# Nanobody Design Against a Vibrionaceae STAS Domain-Containing Protein

The target is a STAS domain-containing protein from Vibrionaceae.

Target sequence: MGFSLGEQLDITQVMDLKDRLQAELEQSDSLLIDGSEVSRVDAPGLQLLLTARNLCNNQSIGWKWEGASGELVGAAKTLGLIEPLGLVDFAE

Starting nanobody, numbered sequentially along the chain: QLQLVESGGGLVQAGGSLRLSCTASGSSDYLGWFRQGPGKEREFVAVINTGGGTTYYVDSVKGRFTISRDNAKNTLYLQMNSLKSEDTAVYYCAAIFLRDINPDYWGKGTRVTVSS

Predicted structure:
């Protein structure tokens, strides 16, 4: 039942990801995110996730990770986004 | 509100060229082209960062398509060379914003048909 980020969390997918996020957040009081399959990630992709988390916080929607790939965690660490994205439990 | 107007589509023989244009009425983080072929889902073609000009292309068009901007005219271009029948699609101009999750802005599309 998680919200899968798929394999590409990057500029090529941000528009589709926004559509999927909008639909999910209209139906739920929480977002359970599965980032375990992410193999390509860039700054635009991570920025969209940060935007989504800020929205969730403002609307009291839960934000929780089901899983996170090494590529996702590594990119978040490089950009200083581990704590802002709620990935502390997955960082080494 | 941002408005996007595409033009330049048409019928062209394989191996030929077309140049698509998109006039934007405002600013965004990225401007790009997407396309939807017959019976297919919409797919990414190319994008340009409006700040630094960095570009990205889907692999199937690399070396054949070039995305560019004319900042003075606020106009986005897609130069399409060595066209193939699989390039047949409705091409959409898009403005991408990363600061909200509301739907991005899309043009109405311009049809490109590549005949054999």
């Amino acid at each position: 039942m998680g919200f899968s980020l798929g394999e590409q969390l990057d500029i090529t997918q941000v528009m589709d990801l926004k559509d999927r996020l909008q639909a999910e957040l209209e139906q739920s009081d929480s977002l359970l995110i599965d980032g375990s399959e992410v193999s390509r990630v860039d700054a635009p992709g991570l920025q969209l996730l940060l935007t989504a988390r800020n929205l969730c916080n403002n609307q009291s929607i839960g934000w929780k990770w089901e899983g996170a790939s090494g590529e996702l965690v590594g990119a978040a660490k490089t950009l200083g986004l581990i704590e802002p994205l709620g990935l502390v439990d997955f960082a080494e | 509100q941002l408005q996007l107007v595409e033009s330049g589509g048409g019928l062209v023989q394989a191996g030929g060229s077309l140049r698509l244009s998109c006039t934007a009425s405002g600013s965004s983080d990225y401007l790009g082209w997407f396309r939807q072929g017959p019976g297919k889902e919409r797919e990414f073609v190319a994008v340009i960062n409006t700040g630094g000009g960095t570009t990205y292309y889907v692999d199937s068009v690399k070396g054949r398509f070039t995305i560019s901007r004319d900042n003075a005219k606020n106009t986005l271009y897609l130069q399409m060379n060595s066209l193939k029948s699989e390039d047949t699609a409705v091409y959409y101009c898009a403005a991408i914003f990363l600061r909200d999750i509301n739907p991005d802005y899309w043009g109405k599309g311009t049809r490109v048909t590549v005949s054999s």

All structures and changes in binding described here come from a computational prediction of each variant's interface, and none is measured.

## 1. Y30→R/N102→D

The nanobody mutations Y30→R/N102→D make the modelled interaction much weaker, so the starting design remains the incumbent. Y30, in CDR1, originally rests against target I11 and P44, while N102, in CDR3, forms a backbone hydrogen bond with target K18. The variant has no reliable pose. Arginine may suit the nonpolar patch poorly, but either mutation could be responsible.

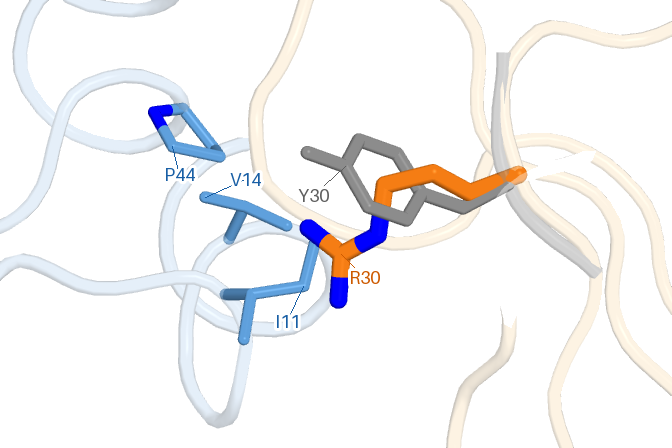
Y30→R overlaid near target I11, V14 and P44, with the old side chain gray, the new one orange and target residues blue. Each close-up shows one of several predicted models, with close polar atoms joined by dashes; the text goes by what most predictions agree on, which may be fewer bonds.

## 2. Y30→F/L98→G/Y105→W

With Y30→F/L98→G/Y105→W, the modelled interaction again weakens sharply, and the binder cannot be placed with confidence. L98, in CDR3, had packed against target P44 and Q47 and made a backbone hydrogen bond to T51. Glycine removes that side chain and may loosen the loop. However, Y30 also loses its hydroxyl, and Y105, which had no consistent contact, gains bulk.

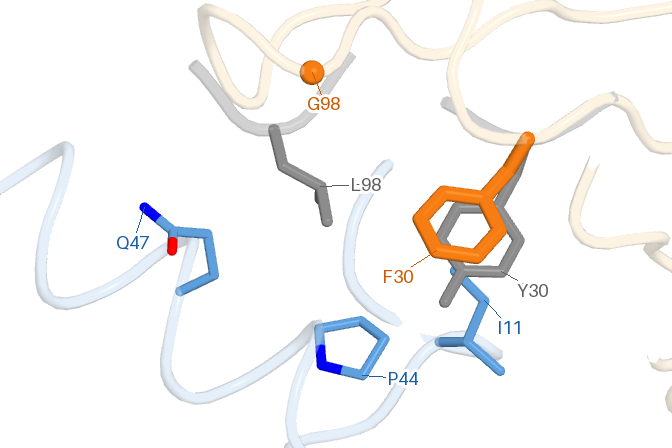
L98→G/Y30→F overlaid near target I11, P44 and Q47.

## 3. Y30→E/D100→N/N102→I

Y30→E/D100→N/N102→I gives a far weaker modelled interaction and no dependable pose. Binder D100 and N102 both had backbone hydrogen bonds to target K18, and D100 added a salt bridge. Losing that charge pair could contribute, as could placing a carboxylate beside the target's nonpolar I11 and P44.

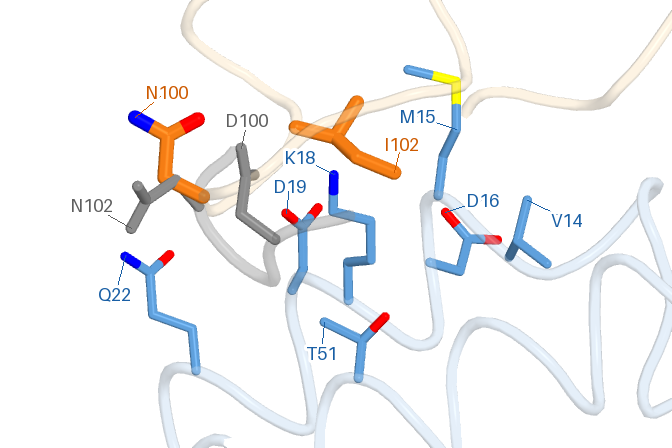
N102→I/D100→N overlaid near target K18, Q22 and T51.

## 4. V47→Y/Y56→L

The modelled interaction gets weaker with V47→Y/Y56→L. These positions flank CDR2, with V47 lying against target I11 and Y56 against target T12. A tyrosine may be too large for the valine's space, although the new pose is too uncertain to show this.

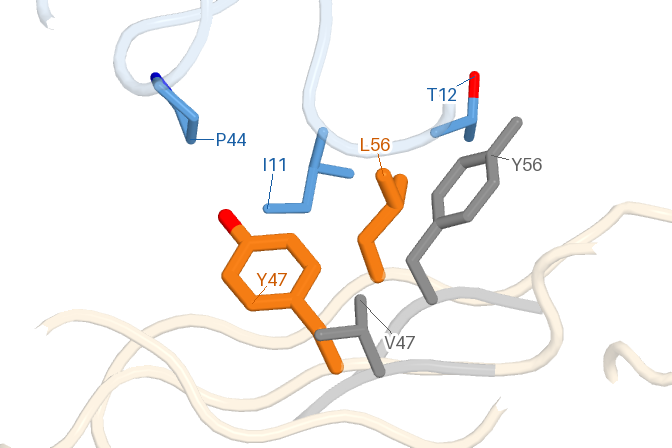
Y56→L/V47→Y beside target I11, T12 and P44.

## 5. D104→L

On its own, D104→L greatly weakens the modelled interaction. The aspartate, late in CDR3, had packed against target M15 and K18 and formed a salt bridge with the lysine. Leucine is similarly branched but uncharged, and the variant has no clear placement, suggesting that the charge pair helps anchor this loop.

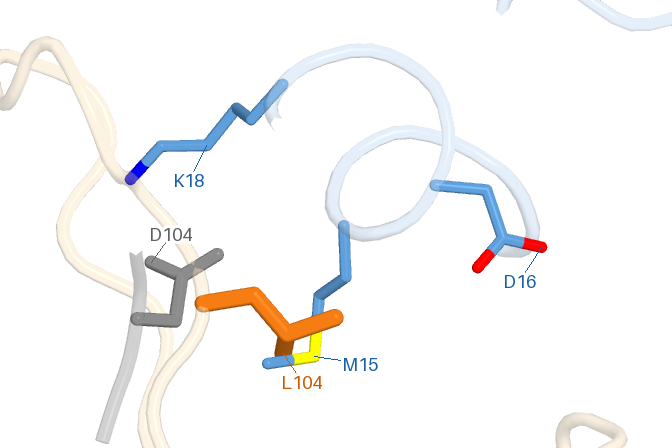
D104→L overlaid near target M15, D16 and K18.

## 6. Y56→H/L98→I/I101→L

Y56→H/L98→I/I101→L leaves the modelled interaction about the same and is not kept. Binder H56 meets target I11 instead of T12. Binder I98 trades target P44 for V14 and L48, retaining Q47 and the backbone bond to T51, while L101 adds target K18, Q22 and T51 to its L55 contact. The extra packing may be offset elsewhere, since binder D100 loses both links to K18 and A94 leaves target M15.

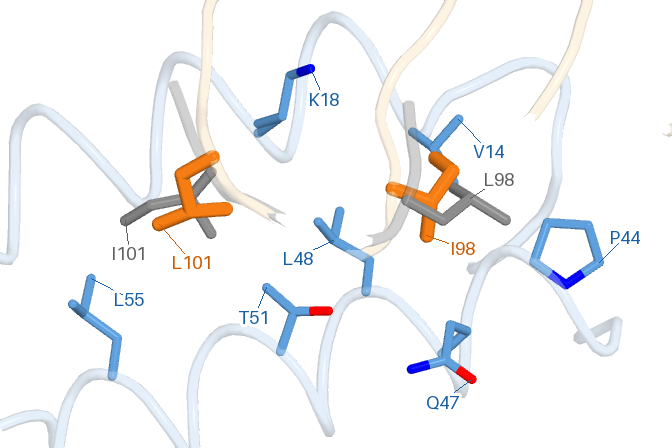
I101→L/L98→I among target K18, Q47, L48, T51 and L55.

## 7. I96→P/P103→E/D104→Y

A much weaker modelled interaction follows I96→P/P103→E/D104→Y. In the incumbent's CDR3, I96 lies on target M15, P103 on target Q22, and D104 pairs with target K18. No trustworthy pose remains. Proline could distort the backbone at 96, and tyrosine removes the charge implicated in trial 5.

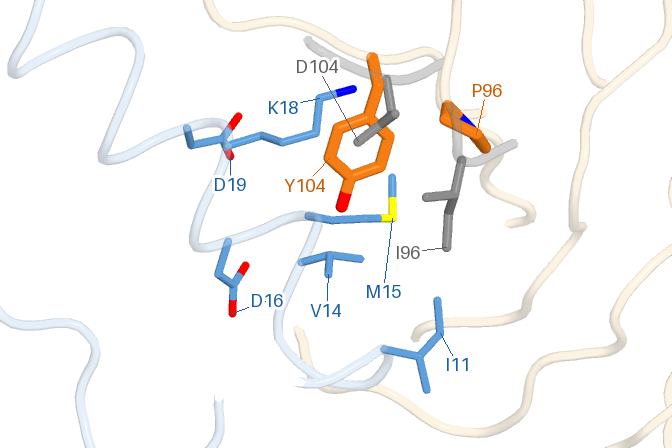
D104→Y/I96→P overlaid near target M15, K18 and D19.

## 8. Y56→G

After Y56→G, the modelled interaction is essentially unchanged, and the incumbent stays. Glycine gives up the ring's contact with target T12 and makes no lasting replacement, so this packing appears dispensable.

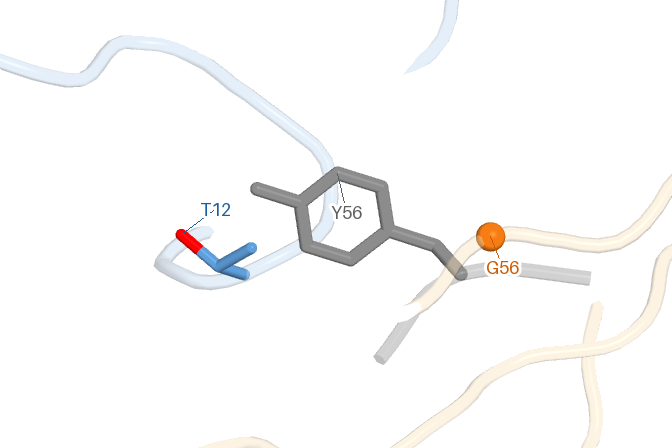
Y56→G beside target T12.

## 9. N49→D/P103→N

N49→D/P103→N strengthens the modelled interaction and becomes the incumbent. Position 49, in CDR2, has no stable target contact before or after. Position 103 exchanges packing against target Q22 for a backbone hydrogen bond to K18.

The neighbouring binder residues adjust: N102 moves its backbone bond from target K18 to Q22, I101 gains target T51, and D104 nears the like-charged target D19. Binder A94 loses its M15 contact and D100 its salt bridge. Replacing proline may free the loop to settle differently, though its effect is not separated from that of N49→D.

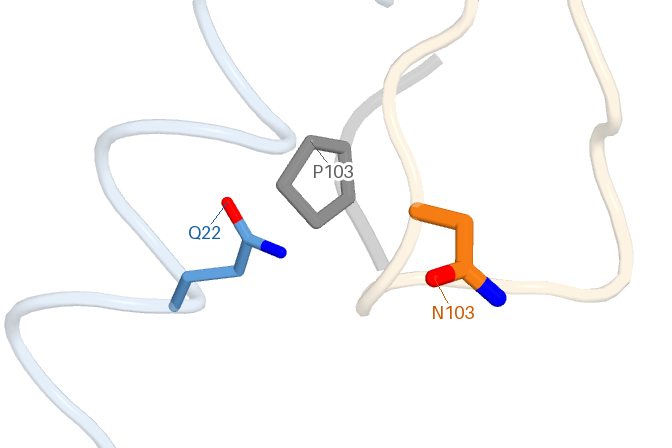
P103→N beside target Q22.

## 10. I101→L

I101→L makes little difference to the modelled interaction and is not carried forward. Isoleucine sits against L21, Q22, T51 and A52 on two helical stretches of the target. Leucine instead touches target L55 and makes a backbone hydrogen bond to Q22. Binder N102 loses its own bond to Q22, while D104 moves away from target D19, so gains and losses may cancel.

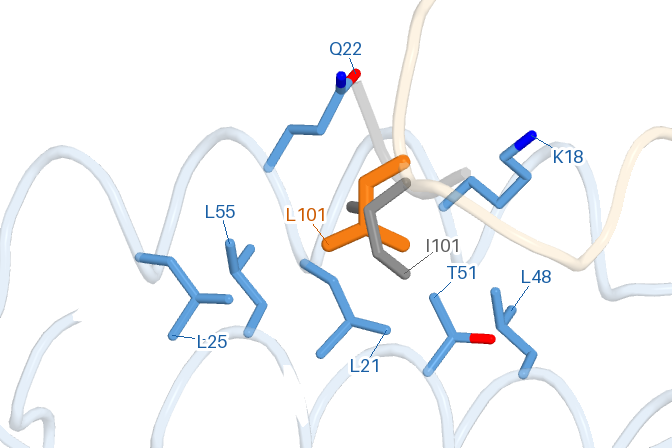
I101→L among target L21, Q22, T51 and L55.

## 11. N102→A

The modelled interaction gets stronger with N102→A, which joins the incumbent. Alanine only grazes target Q22, where asparagine had a backbone hydrogen bond, but binder D104 gains packing against target M15 and K18. The smaller side chain plausibly lets the neighbouring loop sit better, outweighing the lost bond.

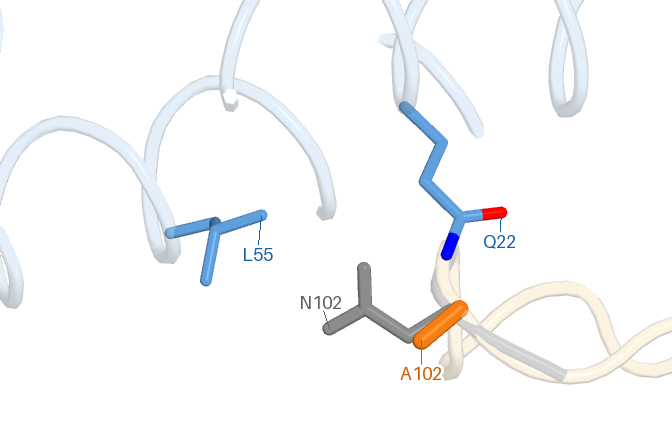
N102→A near target Q22 and L55.

## 12. I101→L

Repeated with A102 in place, I101→L weakens the modelled interaction. Here isoleucine contacts target L48, T51, A52 and L55, whereas leucine reaches L21 and L55. The same mutation is neutral in trial 10, so the preferred branching seems to depend on how the surrounding loop presents the side chain.

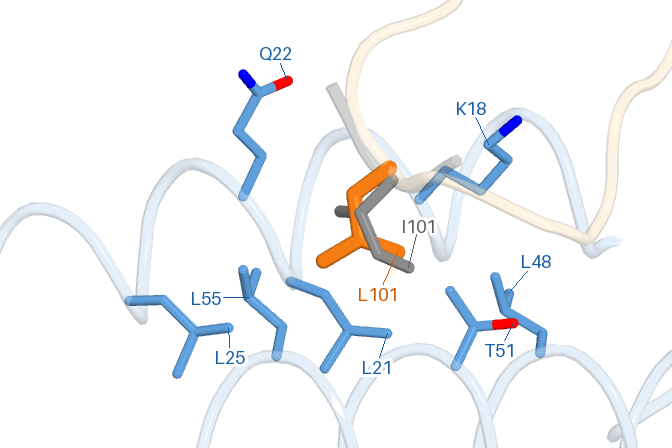
I101→L among target L21, L48, T51 and L55.

## 13. A95→W

A95→W yields a weaker modelled interaction. At this position near the base of CDR3, both side chains merely brush target M15. Binder I96 gains contact with target I11, but Y56 loses it, and D104 no longer packs against target M15 and K18. The bulky ring probably displaces its neighbours while adding little itself.

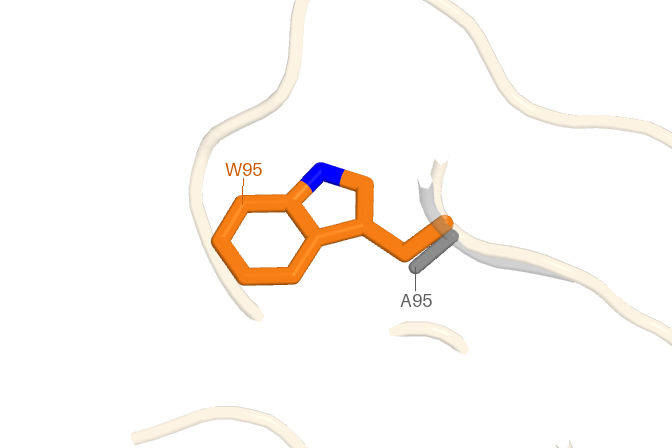
A95→W, with no target residue close enough to be drawn.

## 14. I96→M/D104→Q

With I96→M/D104→Q, the modelled interaction becomes far weaker and the pose uncertain. Methionine replaces a branched side chain on target M15 with a more flexible one. Glutamine removes a like charge near target D19, but also the charge that pairs with K18. Either change could account for the decline.

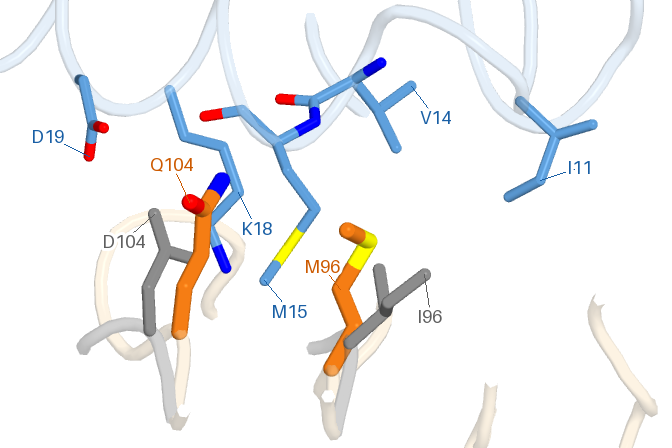
D104→Q/I96→M overlaid near target M15, K18 and D19.

## 15. Y30→A/F97→Y

Y30→A/F97→Y severely weakens the modelled interaction, leaving no reliable pose. Binder F97 had a backbone hydrogen bond to target K18, which tyrosine could in principle retain. Alanine cannot cover target I11 and P44 as Y30 does, making it the likelier, though unproven, cause.

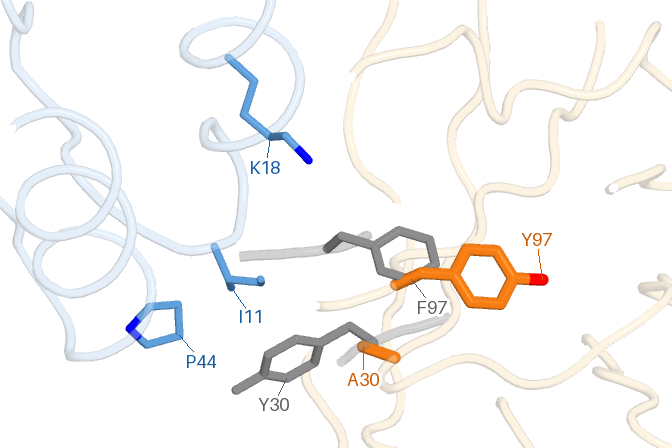
Y30→A/F97→Y overlaid near target I11, K18 and P44.

## 16. I96→L

The single mutation I96→L makes the modelled interaction much weaker. Both isomers pack against target M15, so the contacts do not explain the loss. Isoleucine's branching next to the backbone may help hold CDR3 in shape.

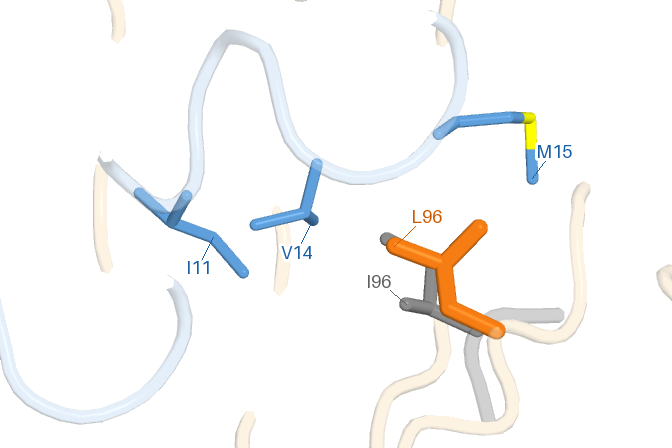
I96→L beside target I11, V14 and M15.

## 17. D100→R/A102→L/D104→Y

The modelled interaction weakens greatly under D100→R/A102→L/D104→Y, and the binder's placement is unresolved. Both aspartates had engaged target K18, D100 through a backbone bond and D104 through packing and a salt bridge. Removing both acids and introducing arginine probably disfavors that lysine, while leucine restores bulk near target Q22.

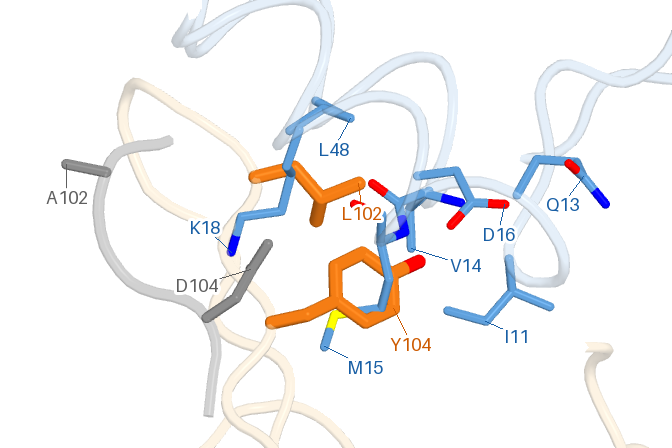
D104→Y/A102→L overlaid near target M15, D16 and K18.

## 18. G51→S/A102→D/N103→Y

G51→S/A102→D/N103→Y produces a weaker modelled interaction. Binder position 51, in CDR2, still makes no regular contact, and D102 skims target Q22 as alanine did. Binder Y103 gains a backbone bond to target K18, I101 gains one to Q22, and framework R42 forms a salt bridge with target D19. These added contacts leave the weakening unexplained.

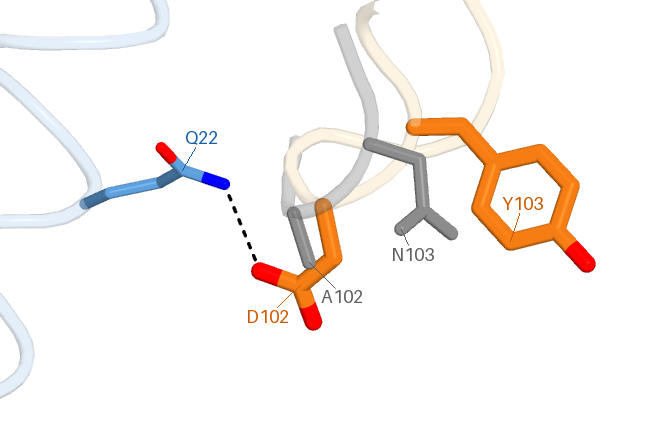
N103→Y/A102→D near target Q22.

## 19. G51→S/F97→V/D100→T

With G51→S/F97→V/D100→T, the modelled interaction gets stronger, and all three mutations are kept. Binder S51 has no consistent contact, while V97 and T100 preserve their predecessors' backbone bonds to target K18, and A102 adds another. Binder I96 extends onto target I11 and V14, although I101 loses target T51 and D104 loses its packing against M15 and K18. The β-branched valine and threonine may favor a better loop shape, but no mutation here is tested alone.

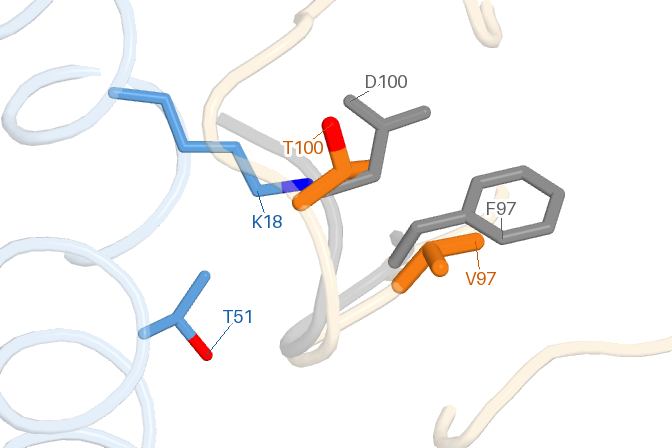
D100→T/F97→V beside target K18 and T51.

## The resulting design and what the target favors

The best design is that of trial 19, which carries N49→D/G51→S/F97→V/D100→T/N102→A/P103→N. Its modelled interaction is much stronger than that of the starting nanobody, and its interface is predicted with moderate confidence.

Final sequence: QLQLVESGGGLVQAGGSLRLSCTASGSSDYLGWFRQGPGKEREFVAVIDTSGGTTYYVDSVKGRFTISRDNAKNTLYLQMNSLKSEDTAVYYCAAIVLRTIANDYWGKGTRVTVSS

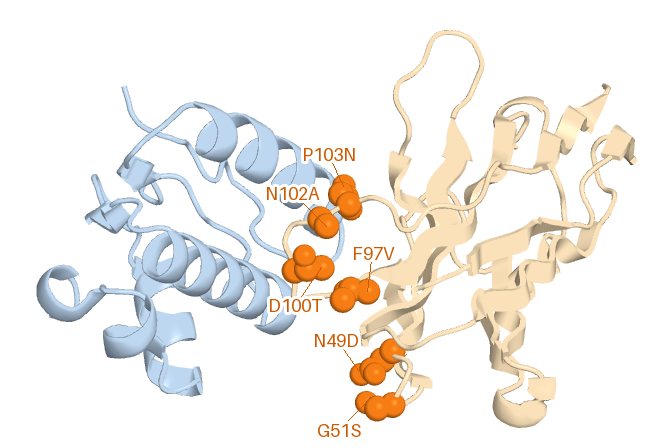
The final complex, with the target pale blue, the binder pale orange and side chains that differ from the start as orange spheres.

The predictions favor nonpolar cover for target I11, V14, M15 and P44. Binder I96 is central to this, and even leucine substitutes poorly. Y30 covers I11 and P44, and every variant replacing it fares much worse, though always alongside other mutations. In the binder's framework, F34 and W106 meet target M15, F44 meets target T12, and V47 and Y56 meet target I11, although Y56 is dispensable in the starting design. Branched aliphatic residues suit positions 98 and 101, with L98 against target P44 and Q47, and I101 against target L21, Q22, A52 and L55.

They also favor a CDR3 that surrounds target K18 with backbone hydrogen bonds, made here by the compact V97, T100 and A102. Polar N103 packs against target M15 and K18 and hydrogen-bonds to D19 and the M15 backbone. Aspartate remains the safer choice at 104: it is not among the final design's steady contacts, but every variant replacing it is predicted to bind much more weakly. On this evidence, a design should avoid tryptophan at 95, altered branching at 96 and loss of the acid at 104, and should treat added bulk at 102 or smaller side chains at 30 and 98 with caution.